Scientist: The target is methylated-DNA--[protein]-cysteine S-methyltransferase from Nitrososphaerota: MKYLYLIFYHMKRQLKASDVYDILVRIPEGKVTTYGDIAKALGHPRASRAVGRILNSNPNPIIVPCHRVVMSNGSIGGYAFGKARKKGLLKKEGLRFMGDNMLHDFAGCRANLVKLS

The starting nanobody, numbered sequentially along its chain, is: QVQLVESGGGVVQPGRSLRLSCAASGFTFSSLAMGWYRQAPGKQRELVASISSQGLNTNYADSVKGRFTISRDNSKNTMYLQMNSLKPEDTAVYYCAKHEVAPSGTRRKYWGQGTQVTVSS

Predicted structure:
Amino acid sequence: MKYLYLIFYHMKRQLKASDVYDILVRIPEGKVTTYGDIAKALGHPRASRAVGRILNSNPNPIIVPCHRVVMSNGSIGGYAFGKARKKGLLKKEGLRFMGDNMLHDFAGCRANLVKLS
Amino acid sequence: QVQLVESGGGVVQPGRSLRLSCAASGFTFSSLAMGWYRQAPGKQRELVASISSQGLNTNYADSVKGRFTISRDNSKNTMYLQMNSLKPEDTAVYYCAKHEVAPSGTRRKYWGQGTQVTVSS
Repeated sequence: MKYLYLIFYHMKRQLKASDVYDILVRIPEGKVTTYGDIAKALGHPRASRAVGRILNSNPNPIIVPCHRVVMSNGSIGGYAFGKARKKGLLKKEGLRFMGDNMLHDFAGCRANLVKLS
Repeated sequence: QVQLVESGGGVVQPGRSLRLSCAASGFTFSSLAMGWYRQAPGKQRELVASISSQGLNTNYADSVKGRFTISRDNSKNTMYLQMNSLKPEDTAVYYCAKHEVAPSGTRRKYWGQGTQVTVSS
């Protein structure tokens, strides 16, 4: 019994691309998340750079919405297809910007990953 | 039960147009991004176009940009691909797909049976 729970816990210790994409497909238009929030939600709070590398390898843009992942300070950060493209995608989804790359009302558009699961 | 049914394929001369339809049932169509894929003989299946759940954002393979337009009508549970200026290189079976990642991390794609598009030179 207890060893089965430990096995399930250890199965979640590795950061997998599929786990990252599963979170992303649940984030609705008009909302964003952060690299750190994804990393924390997956039990890897120090792995935000690894999350970034996984997102850069996304073979299915739009279907897996990696453009909805931004920096913890509200800056949109990079995107595999360029920062201007990312900003354009977010604008069409209703996100507003202060200056070039800073989200207006970042706290208000930040998804709650616990409620999405 | 998830069903995806493609239609609108056919044989056309280069430069002509076709409109593909994908009728969806068995899931909440309006909550998912969708895609059109194609597979030519002897080649790997490739993503041609994708569209967000509300249709606000789209993406296209470089080989079809400016010629193909993806769209959706969520009230009819239908996705479309308008294909203009068709070339022999567009000859393929076209599939619509929904993309799902299970909670266990296992990826799933649901495909239709496909519709044949043949552009004869």

Colleague: All structures and binding changes here are computed predictions, not measurements.

Scientist: Do serine in place of the binder's Ile51, tryptophan in place of Ser52 and lysine in place of Gln54 make the association less stable?

Colleague: Yes, predicted association is far less stable. Among these CDR2 residues, Ser52 and Gln54 originally hydrogen-bond to target Glu29. The variant has no reliable placement. Tryptophan may crowd the site, but the three edits cannot be separated.

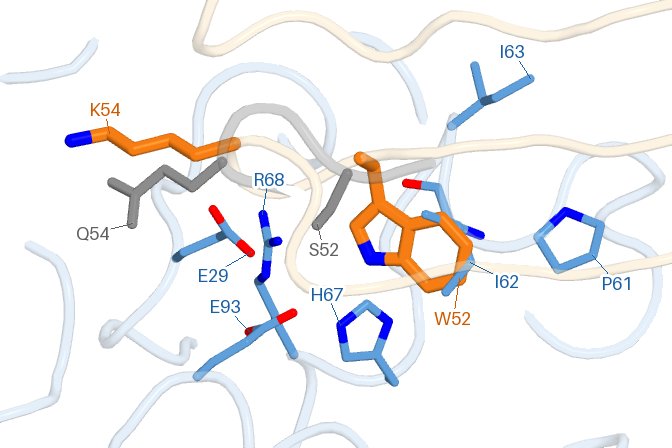
Tryptophan in place of Ser52 and lysine in place of Gln54, overlaid on the earlier pose near target Glu29 and Ile62, with old side chains gray, new ones orange and target residues blue. Here and below, any dashes link polar atoms that lie close in one sampled model; a bond that most other predictions lack is treated as absent in the text.

Scientist: Assess whether arginine in place of Ser52, proline in place of Val101 and glutamate in place of Lys109 damage binding.

Colleague: They do; modelled binding suffers greatly. In the reference, still the starting design, CDR3's Val101 rests against target Asp22 and Lys109 grazes target Asn60. No dependable complex emerges, and this step alone cannot assign blame.

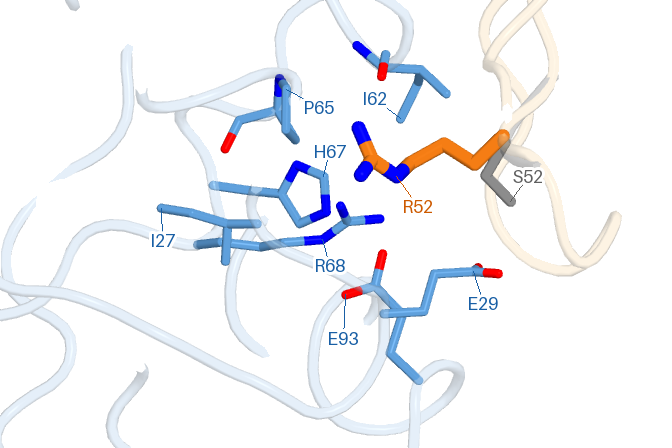
Arginine in place of Ser52, overlaid on the earlier pose near target Glu29, Ile62 and His67.

Scientist: Would glutamine in place of Asn57 strengthen the grip?

Colleague: No, it sharply weakens the predicted grip. Asn57 in CDR2 lies against target Leu89 and Lys92, hydrogen-bonding to Glu93 and the Leu89 backbone. Glutamine offers the same amide one carbon farther out, yet yields no convincing pose, suggesting that reach matters.

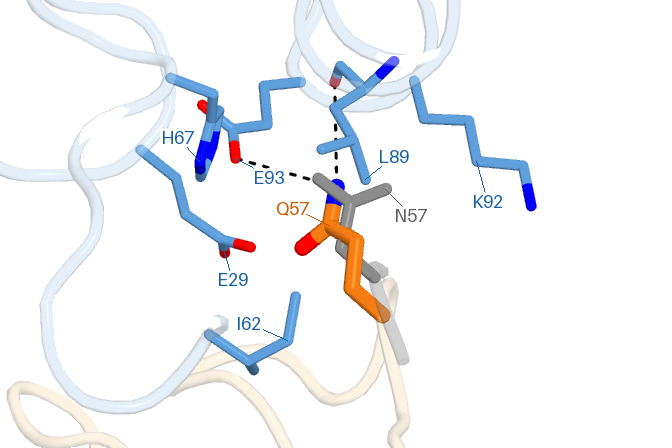
Glutamine in place of Asn57, near target Leu89, Lys92 and Glu93.

Scientist: Does glutamate in place of Ile51 render the binder less effective?

Colleague: No; it is predicted to be about equally effective, so the reference stays. Either residue only brushes target Ile62, which may explain the tolerance, although binder Gln54 loses its contacts with target Glu29.

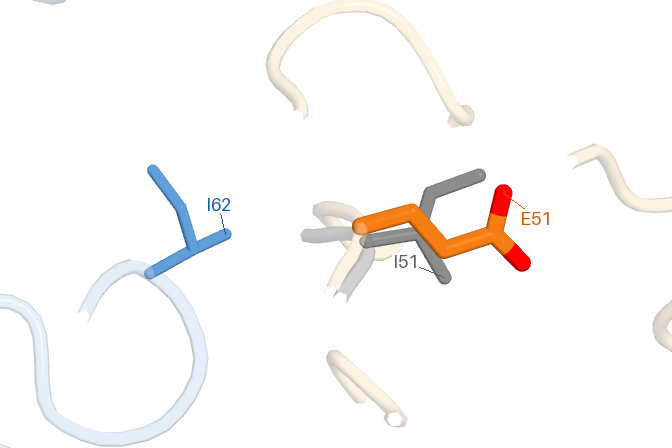
Glutamate in place of Ile51, near target Ile62.

Scientist: Does proline in place of Val101, by itself, destabilize the association?

Colleague: Yes, computed stability falls steeply. Valine sits against target Asp22, whereas the proline variant cannot be placed reliably. Proline restricts the backbone and may distort CDR3. This edit could suffice to explain the second step.

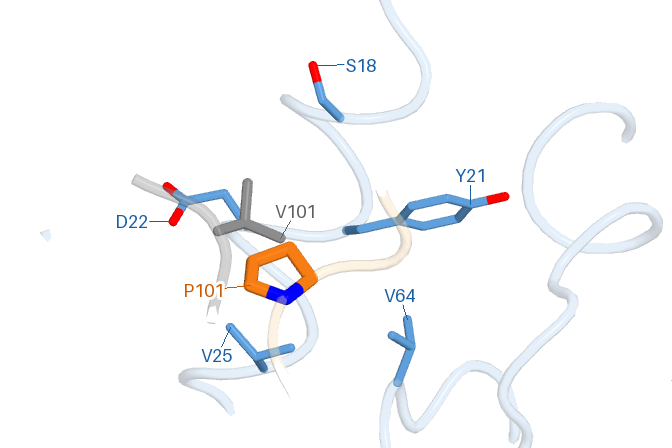
Proline in place of Val101, overlaid on the earlier pose near target Asp22 and Val25.

Scientist: Assess whether phenylalanine in place of Arg107 damages binding.

Colleague: It doesn't; predicted binding improves greatly, and this becomes the reference. At this CDR3 position, arginine contacts only target Ser18, while phenylalanine also reaches Tyr21, Val25 and Val64. Binder His99 shifts from target Ile63 to Val25. Covering this largely hydrophobic patch with a ring apparently outweighs losing two CDR2 hydrogen bonds to target Glu29.

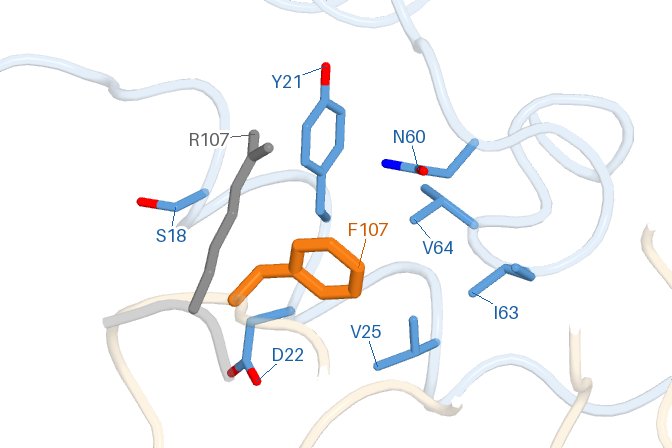
Phenylalanine in place of Arg107, near target Ser18, Tyr21, Val25 and Val64.

Scientist: Would tryptophan in place of Met34 tighten the grip?

Colleague: No, the modelled grip is much weaker. Both residues, in CDR1, scarcely reach target Ile63, and binder His99 moves from target Val25 back to Ile63. The contacts explain little; perhaps the bulky ring disturbs the nanobody's own packing.

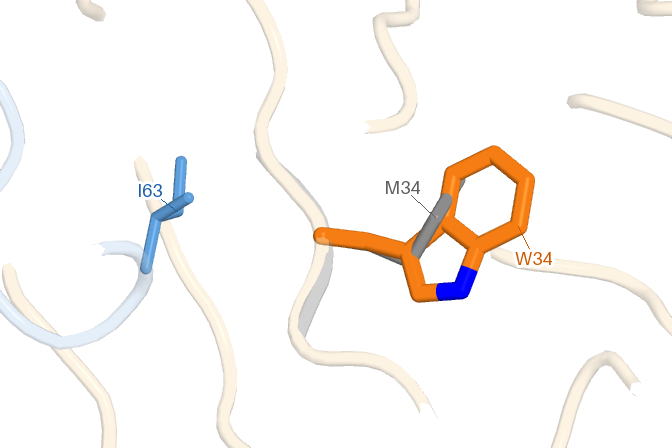
Tryptophan in place of Met34, near target Ile63.

Scientist: Does lysine in place of Thr58 make the binder less effective?

Colleague: Yes, far less effective in the prediction. This CDR2 position keeps its backbone hydrogen bond to target Arg85, while contacts elsewhere are both gained and lost. Positive charge near that arginine might be unfavorable, but the cause is unclear.

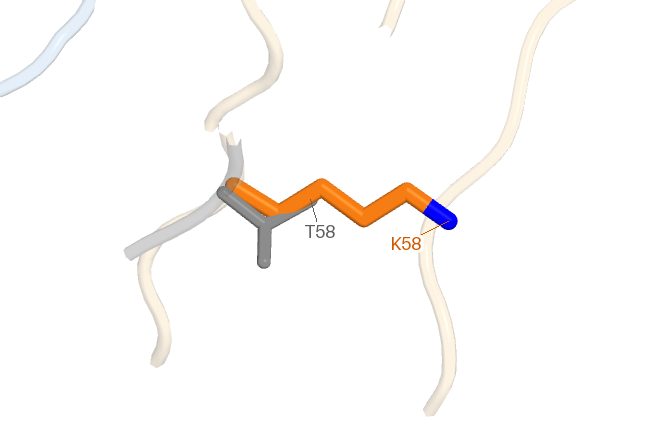
Lysine in place of Thr58, with no target residue close enough to draw.

Scientist: Does asparagine in place of Gly105 make the association less stable?

Colleague: Yes, it is expected to be less stable. Glycine in CDR3 skims target Ser18, Asp19 and Asp22. Asparagine gains a hydrogen bond to target Arg26, but binder His99 leaves target Val25. The loop may need glycine's flexibility more than another bond.

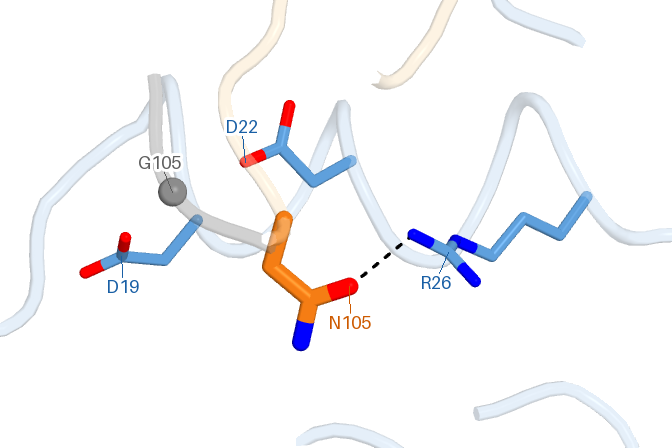
Asparagine in place of Gly105, near target Asp19, Asp22 and Arg26.

Scientist: Assess whether serine in place of Gln54 harms binding.

Colleague: It doesn't; computed binding improves, and Ser54 joins Phe107 in the reference. Glutamine merely leans on target Glu29, whereas serine hydrogen-bonds to it through both backbone and side chain. Binder Ser53 also regains its bond there, and Phe107 adds a backbone bond to target Ser18. A short hydroxyl side chain plausibly lets CDR2 settle around the carboxylate.

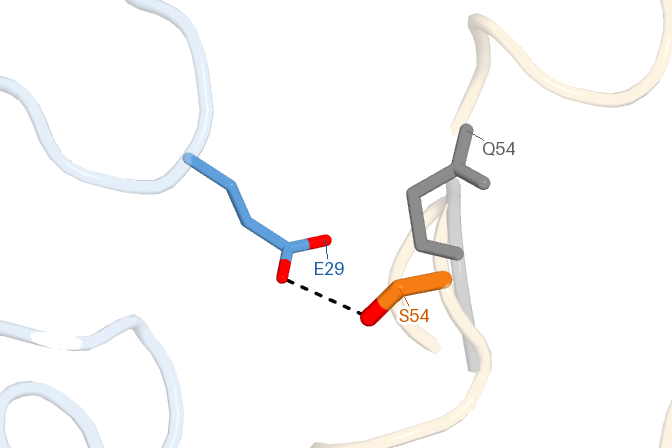
Serine in place of Gln54, near target Glu29.

Scientist: Would arginine in place of Ser50 strengthen the grip?

Colleague: No, it greatly weakens the predicted grip. Ser50 in CDR2 hydrogen-bonds to the target's Pro61 backbone and nestles against Ile63. Arginine gives no trustworthy pose, probably because there is too little room against that target loop.

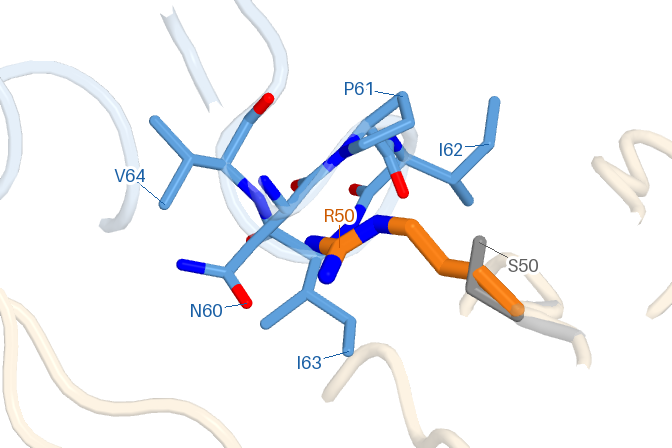
Arginine in place of Ser50, overlaid on the earlier pose near target Pro61, Ile62 and Ile63.

Scientist: Does tyrosine in place of Thr106 render the binder less effective?

Colleague: Yes, it is modelled as less effective. Threonine in CDR3 lightly touches target Ser18, Asp19 and Asp22, and tyrosine only grazes Asp22. The ring gains no packing, though such marginal contacts don't explain the decline.

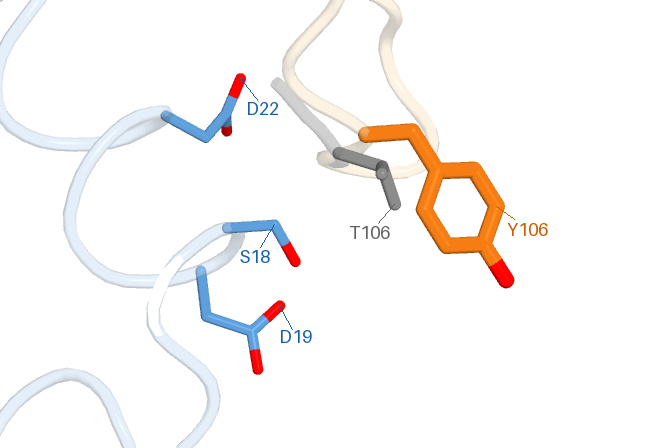
Tyrosine in place of Thr106, near target Ser18, Asp19 and Asp22.

Scientist: Does arginine in place of Ser52, on its own, destabilize the association?

Colleague: Yes, predicted stability drops sharply. Ser52 now makes only glancing contact with target Glu29 and Ile62, yet arginine leaves no credible complex. Its charge could suit Glu29, so bulk is a likelier problem, as it may be with tryptophan earlier.

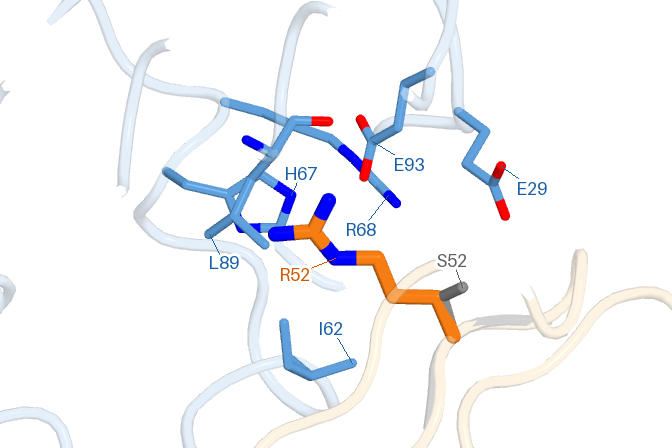
Arginine in place of Ser52, overlaid on the earlier pose near target Glu29, Ile62 and Arg68.

Scientist: Assess whether glutamate in place of Ser50 damages binding.

Colleague: It does; modelled binding suffers badly. Glutamate trades serine's bond to target Pro61 for bonds to the Ile62 and Ile63 backbone, and touches more of that loop. However, the binder's framework residues lose packing: Tyr37 on target Ile63, and Leu47 on target Asn60 and Pro61. Like arginine, glutamate seems too large here.

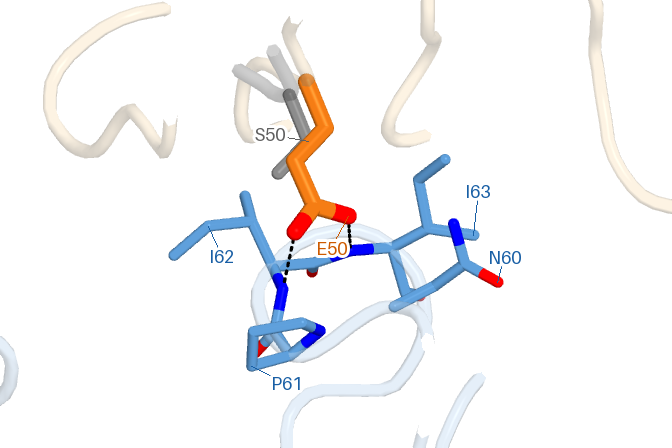
Glutamate in place of Ser50, near target Asn60, Pro61, Ile62 and Ile63.

Scientist: Would tyrosine in place of Ser53 improve the grip?

Colleague: No, the computed grip is far weaker. Serine hydrogen-bonds to the side chain of target Glu29; tyrosine lies against that residue and bonds to its backbone instead. Binder Ser54 loses its backbone bond to Glu29, and Tyr37 and His99 lose packing on target Ile63 and Val25 respectively. The ring probably disrupts CDR2's close fit.

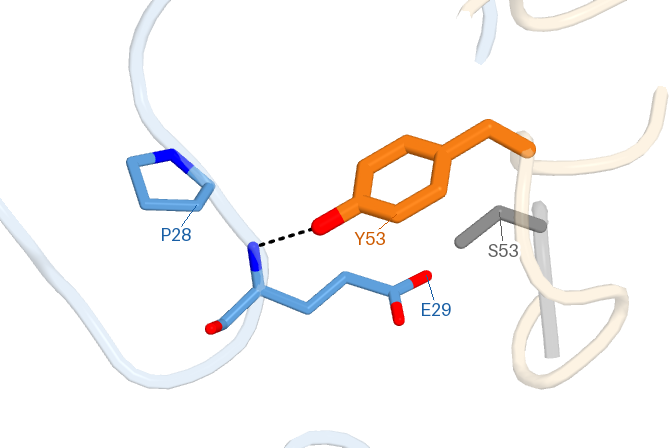
Tyrosine in place of Ser53, near target Pro28 and Glu29.

Scientist: Do valine in place of Leu56, alanine in place of His99 and leucine in place of Lys109 make the binder less effective?

Colleague: No, it is predicted to be more effective, and all three are kept. Val56 in CDR2 retains contact with target Lys92, and Ala99 in CDR3 with target Val25. Leu109 brushes target Ile63 as well as Asn60, and binder Val101 gains packing on target Arg26. Smaller or less polar side chains may fit better, but no single edit can be credited.

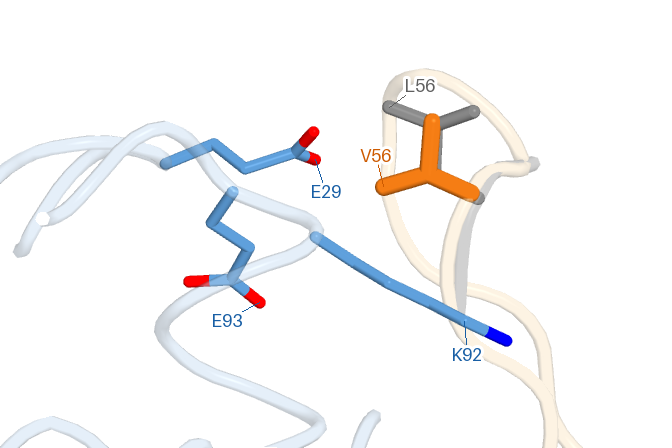
Valine in place of Leu56, near target Glu29, Lys92 and Glu93.

Scientist: Which design ranks highest overall?

Colleague: That one, carrying Ser54, Val56, Ala99, Phe107 and Leu109, and predicted to bind far better than the start: QVQLVESGGGVVQPGRSLRLSCAASGFTFSSLAMGWYRQAPGKQRELVASISSSGVNTNYADSVKGRFTISRDNSKNTMYLQMNSLKPEDTAVYYCAKAEVAPSGTFRLYWGQGTQVTVSS

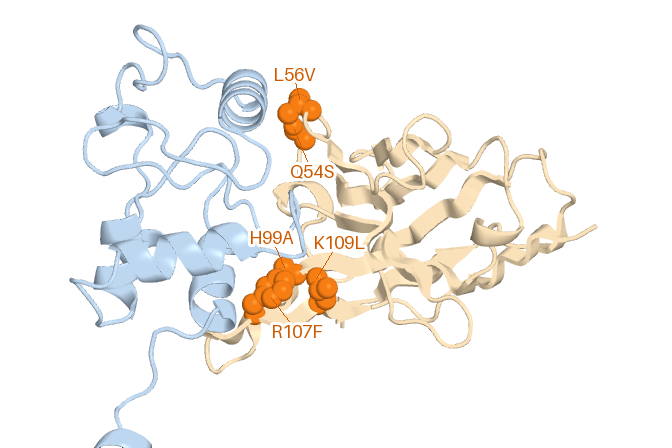
The final complex, with the target pale blue, the binder pale orange and side chains differing from the start as orange spheres.

Scientist: What does this target want from a binder?

Colleague: The predictions favor an aromatic ring at binder position 107 against target Tyr21, Val25 and Val64, and small hydrogen-bond donors at 53 and 54 for target Glu29. They favor asparagine at 57 for target Leu89, Lys92 and Glu93, and serine at 50, with Tyr37 and Leu47, against the target loop from Asn60 to Ile63. Binder Val56, Ala99 and Leu109 are favored as a set.

They disfavor bulky replacements at binder positions 34, 50, 52, 53 and 106, a longer amide at 57, lysine at 58, proline at 101 and asparagine at 105. Extra contacts at one residue are no guarantee of better predicted binding, especially when its neighbors lose theirs.